# Nanobody mutations against a DUF2750 domain-containing protein

The target was a DUF2750 domain-containing protein from the FCB group.

Target sequence: MFKNHIDIRLKHEKFIKKVCETNIVYGLESEDGFATSSSNDLEDEDGEPIGIICFWSEKALANSCVKNNWEEYKPTEINLAEFIENWCIGIDNDGLLIGTNFDQNMFGHEVEGYELILELIDELKKNKKELEFQKFENLADLETQIKEVLE

Starting nanobody, numbered sequentially: DVQLVESGGGSVQAGGSLRLSCAASGRSTSGLTMAWFRQAPGKEREFVVAISRILGSTSYADSVKGRFTISVDNAKDTVYLQMNSLKPEDTAVYYCAAGVYFSSDEEDFDYWGLGTQVTVSS

Here is the predicted structure of the unmutated complex.
């Protein structure tokens, strides 16, 4: 129990560090959309588990989940700026969560899209790295706007 | 920058079919909601259909349910609108749109094509 929480957090920290290093996020895509899971902890207003869209820092981690209900899915690369601008914002707006580095037993960290953006910005600042966005001038502009929405 | 280009418009007799395409270029539309809107002469632009590229969820305007089908070719970053059993009231300029929100409200879409004309004669 305690060790499982540590492992999940460490995999999430690895996700943050790795994607900010490579600028690559992996999802699992099919003709019908991206792979989803259900939150173990959170429910929507109707009492249904909140949906989770899963992402991985490495292709091999994503591939380890291509089985059973997800065997028709393929790893798909997503650029980090696009991940932030389209995915994190869109998933948060749709009332969904992001799962990071879920293992083949579907254990992983669940995070809100806007919260994940702030974690990524902090890591990018530590690396003295910028990204080009279509709708934001830079990381500082993005950070300001996300924090304003979260107030 | 996302650029959307519609094609496939034209003239058809009532009861006929057309297939519209919306090709995206520049930045990928992966992770966005894609939608079709239309505007008939003298009318306000109205929602037709949307698809979430995250979930594959779709939402159709009541006036087109059962007749229109939206689909995506992920490899080509292209969205299609199959229009069957066309009626004269489907005559309009059809616009492709993209945004981060899964919505039927045109104000929630940031990227728009220039439109393609569909004319259905009786």
């Amino acid at each position: 129990m305690f060790k499982n929480h540590i492992d999940i957090r460490l995999k999430h920290e690895k996700f943050i560090k790795k994607v900010c290093e490579t600028n690559i996020v992996y999802g699992l895509e099919s003709e019908d959309g991206f792979a989803t899971s259900s939150s173990n902890d959170l429910e929507d207003e109707d009492g249904e588990p909140i949906g989770i869209i899963c992402f991985w820092s490495e292709k091999a981690l994503a591939n380890s989940c291509v089985k059973n209900n997800w065997e028709e899915y393929k790893p798909t690369e997503i650029n980090l700026a696009e991940f932030i601008e389209n995915w994190c914002i869109g998933i948060d707006n749709d009332g969904l969560l992001i799962g990071t580095n879920f293992d083949q037993n579907m254990f992983g960290h669940e995070v809100e899209g806007y919260e994940l953006i702030l974690e990524l910005i902090d890591e990018l600042k530590k690396n003295k790295k910028e990204l080009e966005f279509q709708k934001f001038e830079n990381l500082a502009d993005l950070e300001t706007q996300i924090k304003e929405v979260l107030e | 920058d996302v650029q959307l280009v519609e094609s496939g418009g034209g003239s058809v007799q009532a009861g006929g079919s057309l297939r519209l395409s919306c090709a995206a270029s520049g930045r990928s539309t992966s992770g966005l909601t894609m939608a079709w809107f239309r505007q008939a002469p003298g009318k306000e632009r109205e929602f037709v259909v949307a698809i979430s590229r995250i979930l594959g969820s779709t939402s159709y305007a009541d006036s087109v349910k059962g007749r229109f089908t939206i689909s995506v070719d992920n490899a080509k970053d292209t969205v299609y609108l199959q229009m069957n059993s066309l009626k004269p009231e489907d005559t309009a300029v059809y616009y492709c749109a993209a945004g981060v929100y899964f919505s039927s409200d045109e104000e929630d879409f940031d990227y728009w094509g220039l439109g393609t004309q569909v004319t259905v004669s009786s």

All structures and outcomes were computed, so statements about binding are predictions rather than measurements.

## S28→I

Binder S28, in CDR1, lay at the fringe of target E82 and N86. Replacing it had a negative predicted effect, and the starting design remained the incumbent. The variant could not be placed reliably on the target. A branched hydrocarbon may suit this polar edge poorly.

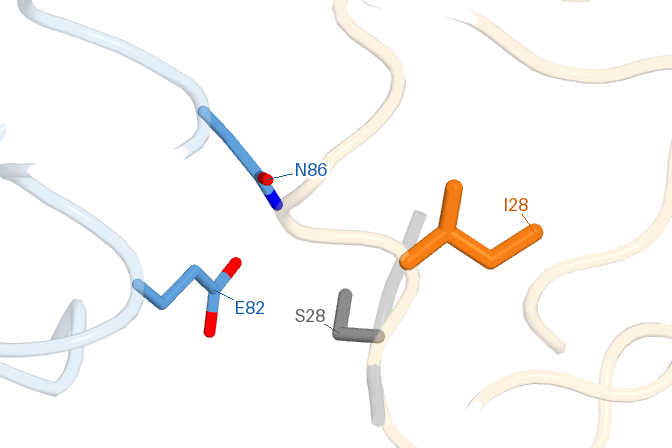
S28→I is overlaid on the earlier pose near target E82 and N86, with the old side chain gray, the new one orange and target residues blue. Only one of the repeated predictions is pictured each time, with dashes for its possible hydrogen bonds; the text follows the consensus of the predictions, so the two can differ.

## Y101→S

In CDR3, Y101 rested against target N93. The predicted effect of serine was strongly positive, and this design became the incumbent. S101 hydrogen-bonded to N93, and binder V100 gained packing against target G90, although framework N74 stopped packing against target E29. The smaller side chain probably let the loop settle closer to the helix while offering a polar partner to the asparagine.

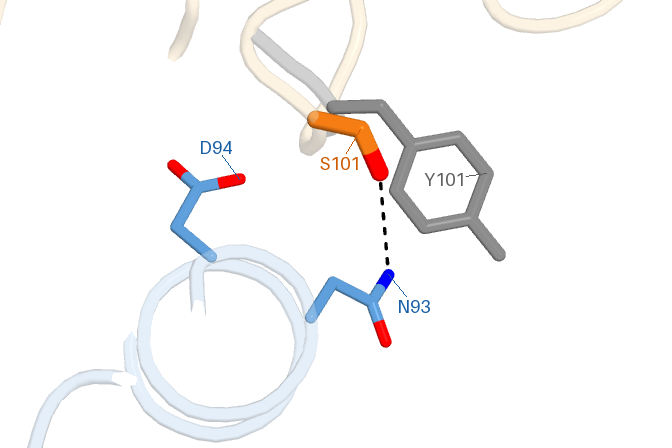
Y101→S is shown with target N93 and D94.

## S28→P and I54→Y

Binder S28 grazed target E82 and N86. I54, in CDR2, packed against target I53, W87 and I91 and shared a backbone hydrogen bond with target F34. Together the mutations had a negative predicted effect and were dropped.

P28 packed against E82. Y54 kept the isoleucine's contacts and added hydrogen bonds to target D94 and the G90 backbone, but binder V100 lost its packing on G90. Tyrosine may have crowded CDR3, although the proline could also have been responsible.

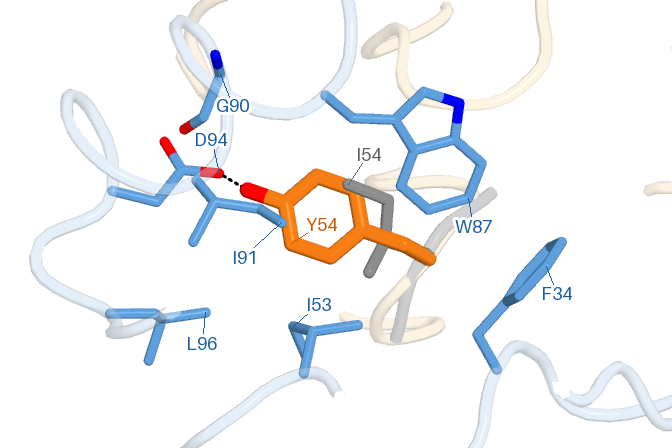
I54→Y is shown with target F34, I53, W87, G90, I91, D94 and L96.

## R27→S and D110→I

R27, in CDR1, formed a salt bridge with target E85, hydrogen-bonded to the E132 backbone and packed against Q134. D110, in CDR3, formed a salt bridge with target K135. The pair had a large negative predicted effect, leaving the incumbent in place. No dependable binding orientation emerged. Removing both charge pairs was a plausible cause, but their contributions could not be separated.

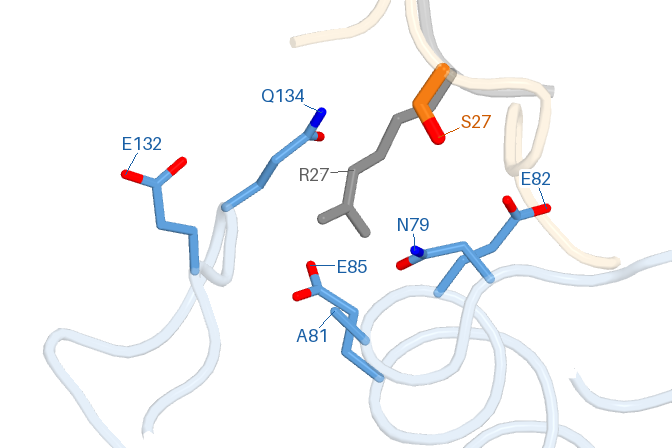
R27→S is overlaid on the earlier pose beside target N79, A81, E82, E85, E132 and Q134.

## R27→I and L55→I

Binder R27 engaged target E85, E132 and Q134, while L55, in CDR2, only brushed target D32, T36, I53 and L96. The predicted effect was positive, and both mutations joined S101 in the new incumbent.

I27 gave up the arginine's interactions and merely grazed target N86, and I55 kept the leucine's light contacts. These contacts did not explain the gain, and neither mutation could be credited alone. The salt bridge to E85 was evidently dispensable in this combination.

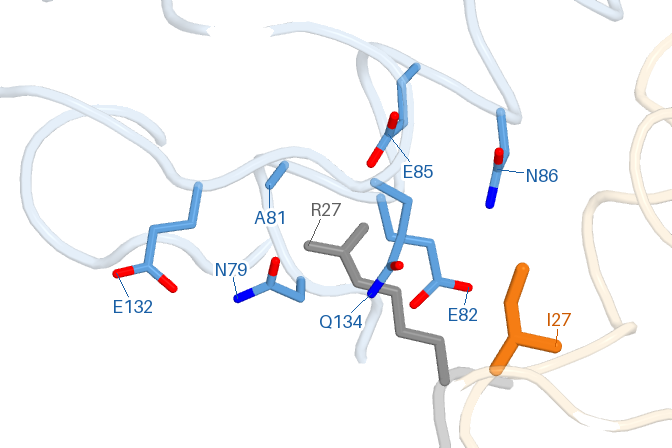
R27→I is shown with target N79, A81, E82, E85, N86, E132 and Q134.

## L32→I

L32, in CDR1, packed against target N86. Exchanging it for its isomer had a strongly negative predicted effect, and leucine was retained. I32 made no consistent target contact. Binder R53 gained a hydrogen bond to the target S30 backbone, but binder I54 lost its backbone bond to target F34. Leucine's particular shape may have helped to seat both CDR1 and CDR2.

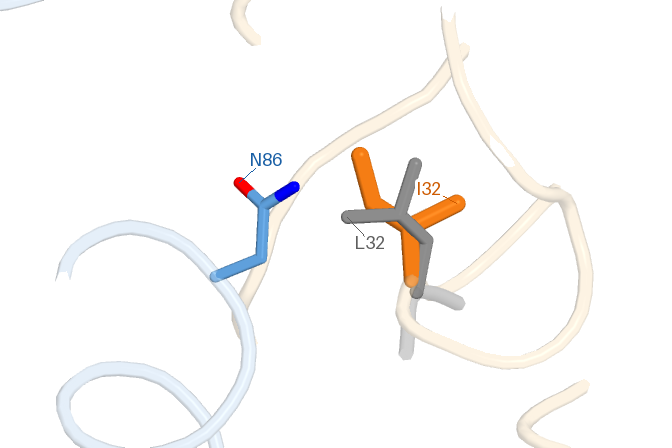
L32→I is shown with target N86.

## F102→I

The backbone of F102, in CDR3, hydrogen-bonded to target D94. With isoleucine, the predicted effect was large and negative, so the incumbent stood. I102 preserved the bond and added packing against D94, leaving the loss unexplained by contacts. The aromatic ring may have supported the loop's conformation.

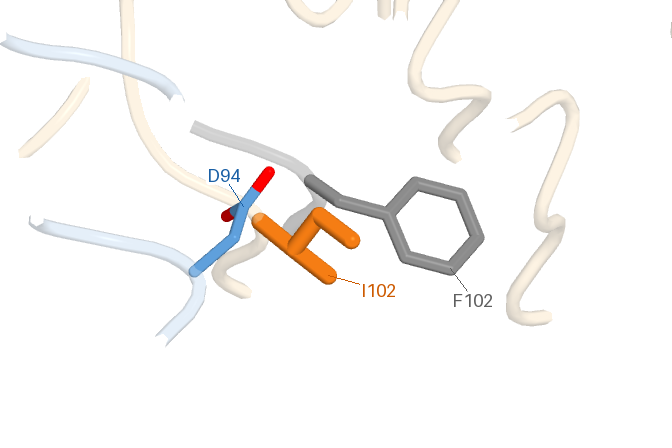
F102→I is shown with target D94.

## S28→T and S30→T

In CDR1, S28 lightly touched target E82 and S30 packed against target F34. The two threonines were not adopted, because their predicted effect was negative. T28 packed against E82, T30 still met F34, and binder K76 gained a hydrogen bond to the target E31 backbone. The contacts offered no clear cause, though added branching may have strained the loop.

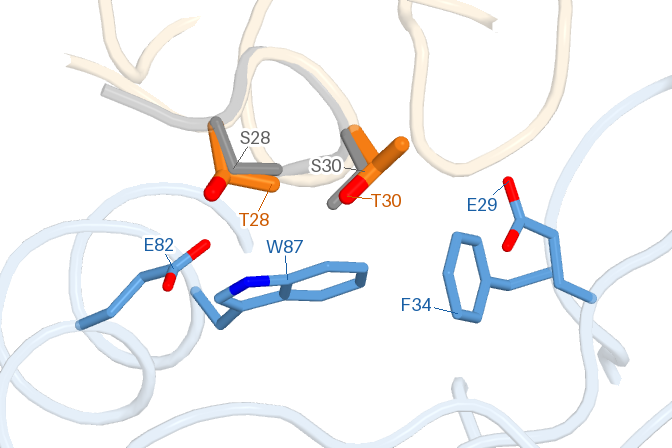
S28→T and S30→T are shown with target E29, F34, E82 and W87.

## I54→P and I55→R

Binder I54 bonded to the target F34 backbone and packed against target I53, W87 and I91. Binder I55 skimmed target D32, T36, I53 and L96. A strongly negative predicted effect ruled out this pair, and the modelled docking was uncertain. Proline lacks a backbone NH, and arginine would bring charge beside hydrophobic residues, so either could have disrupted CDR2.

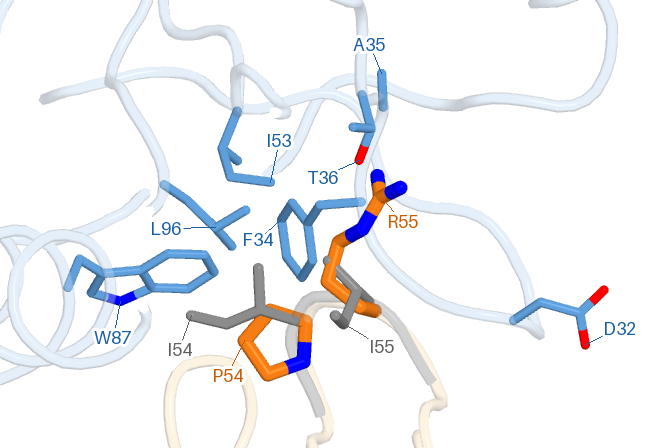
I54→P and I55→R are overlaid on the earlier pose near target D32, F34, A35, T36, I53, W87 and L96.

## S101→Y

Binder S101 hydrogen-bonded to target N93. Restoring the original tyrosine had a large negative predicted effect, and serine stayed. The variant had no well-defined placement on the target. This reversal supported the inference that the position suited a small polar side chain better than a bulky ring.

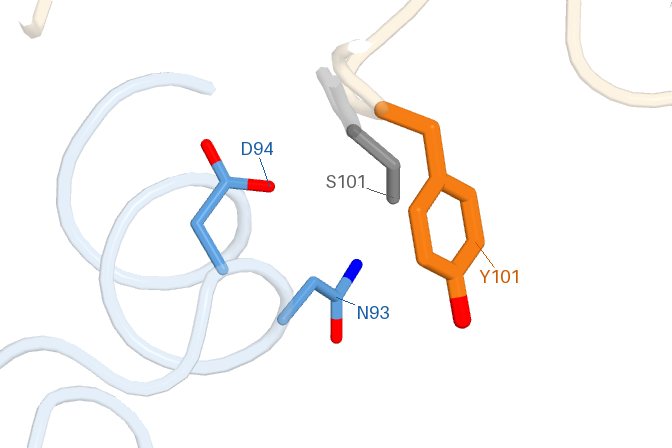
S101→Y is shown with target N93 and D94.

## I27→V and L32→S

Binder I27 grazed target N86, and L32 packed against it. The predicted effect of shrinking both was strongly negative, and the incumbent was kept.

V27 remained peripheral, while S32 hydrogen-bonded to N86. Binder S28, S30 and R53 gained contacts with target E82, W87 and the S30 backbone, respectively. However, binder I54 lost its bond to F34 and V100 its packing on G90. The resemblance to L32→I pointed to position 32, although valine's role was not isolated.

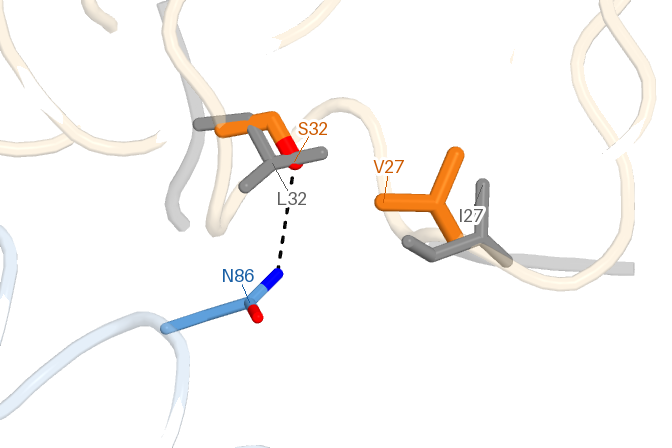
I27→V and L32→S are shown with target N86.

## R53→N

R53, in CDR2, formed a salt bridge with target E29. Asparagine produced a large negative predicted effect and was discarded. N53 made only glancing contact with target F34. Being shorter and neutral, it probably could not reproduce arginine's pairing with the glutamate.

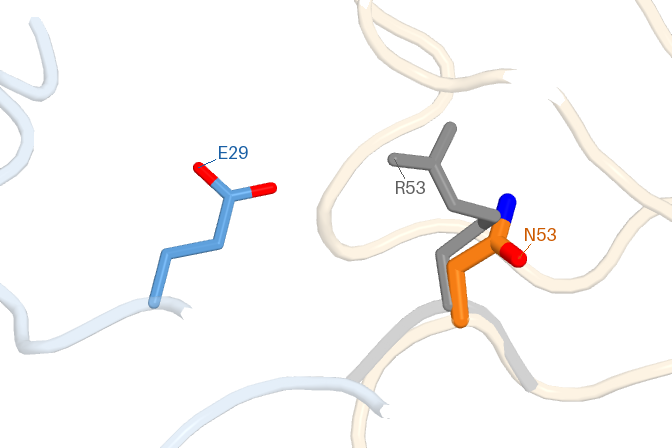
R53→N is shown with target E29.

## L32→T and G56→H

Binder L32 packed against target N86, and G56, in CDR2, lay just within reach of target D32. The incumbent survived this design, whose predicted effect was strongly negative. No convincing arrangement of the complex was found. The loss of leucine could have sufficed, but histidine may also have crowded or restricted the loop.

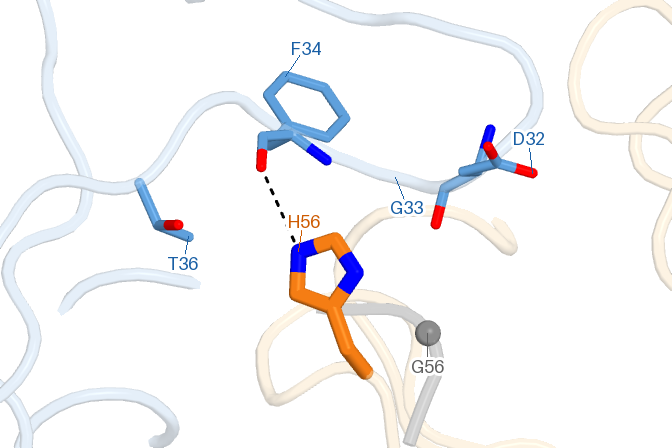
G56→H is shown with target D32, G33, F34 and T36.

## I54→Y

Binder I54, which bonded to the target F34 backbone and packed against target I53, W87 and I91, was now mutated alone. The predicted effect was large and negative, so isoleucine remained.

Y54 still packed against W87 and I91 and hydrogen-bonded to target D94 and the G90 backbone, while binder N74 gained a hydrogen bond to target E29. The F34 bond and the packing on target I53 disappeared. In both designs containing it, tyrosine's extra polar bonds accompanied lost contacts, suggesting that the ring was too large for this site.

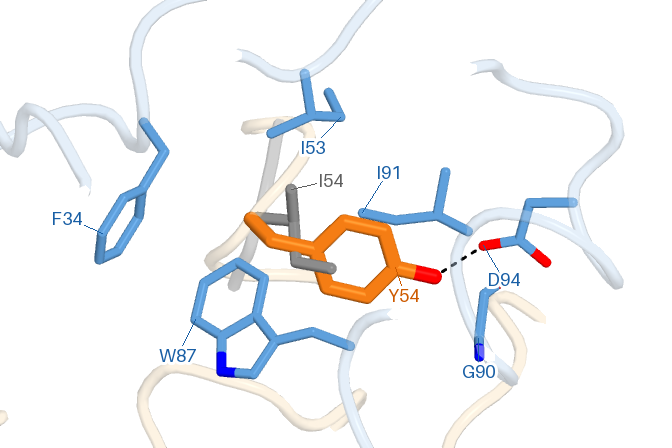
I54→Y is shown with target F34, I53, W87, G90, I91 and D94.

## L32→Y and Y111→H

Binder L32 packed against target N86, and Y111, in CDR3, brushed target Q134 and K135. This combination had a strongly negative predicted effect and was not carried forward.

Y32 both packed against and hydrogen-bonded to N86, while H111 had no stable contact. Binder R53 gained bonds to the target S30 and E31 backbones, and I55 packed against target L96. Binder I54 lost its F34 bond and its packing on target I53, and V100 no longer packed against N86. Replacing L32 again appeared to shift CDR2, though H111 may have contributed.

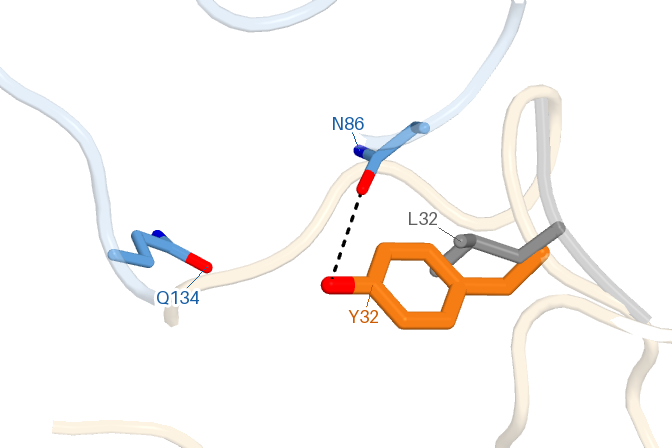
L32→Y is shown with target N86 and Q134.

## R53→K

Binder R53 paired with target E29 through a salt bridge. The predicted effect of lysine was strongly negative, and the incumbent was unchanged. K53 kept the salt bridge, but the backbone bond to target F34 moved from binder I54 to K53. Charge alone was therefore insufficient, and arginine's reach and flat guanidinium group probably helped to keep CDR2 aligned.

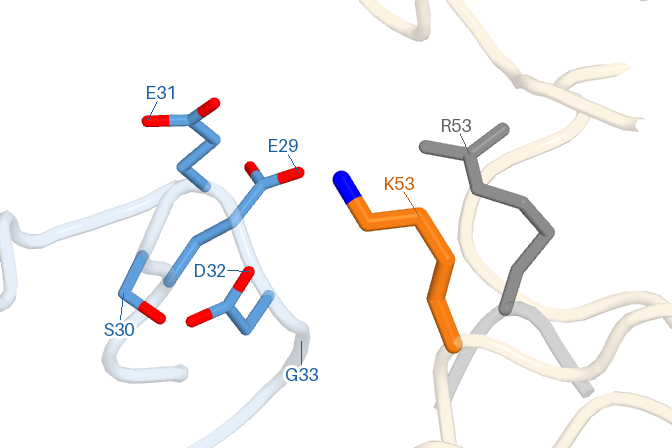
R53→K is shown with target E29, S30, E31, D32 and G33.

## What the predictions favor

The best design carried R27→I, L55→I and Y101→S. Its predicted improvement over the start was large, and its modelled interface was moderately confident.

Final sequence: DVQLVESGGGSVQAGGSLRLSCAASGISTSGLTMAWFRQAPGKEREFVVAISRIIGSTSYADSVKGRFTISVDNAKDTVYLQMNSLKPEDTAVYYCAAGVSFSSDEEDFDYWGLGTQVTVSS

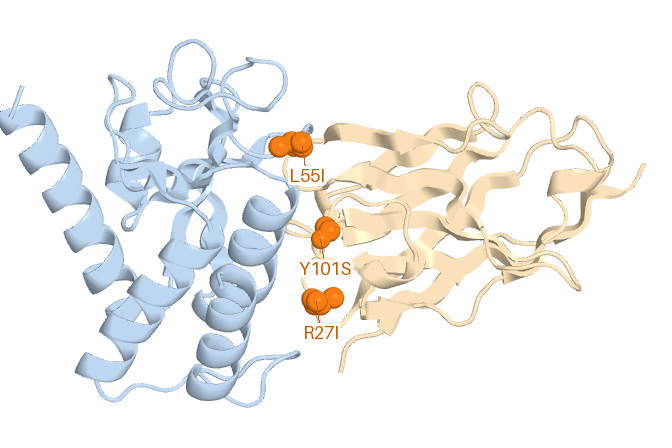
The final complex is shown with the target pale blue, the binder pale orange and the mutated side chains as orange spheres.

In CDR2, the predictions favor arginine at 53 opposite target E29 and a compact hydrophobic isoleucine at 54, packed against target I53, W87 and I91 with its backbone bonded to F34. In CDR1, they favor leucine at 32 against target N86 and retaining the serines at 28 and 30. In CDR3, they favor a small polar serine at 101 for target N93 and phenylalanine at 102, whose backbone meets D94.

Binder V100 against target N86 and G90, V2 against Q134 and D110 paired with K135 complete the modelled interface, although none was tested alone. The isoleucines at 27 and 55 are supported only as a pair.

The predictions argue against tyrosine at 54 or 101, against even conservative substitutions at 32 or 53, and against adding peripheral hydrogen bonds at the cost of the backbone bond between binder I54 and target F34.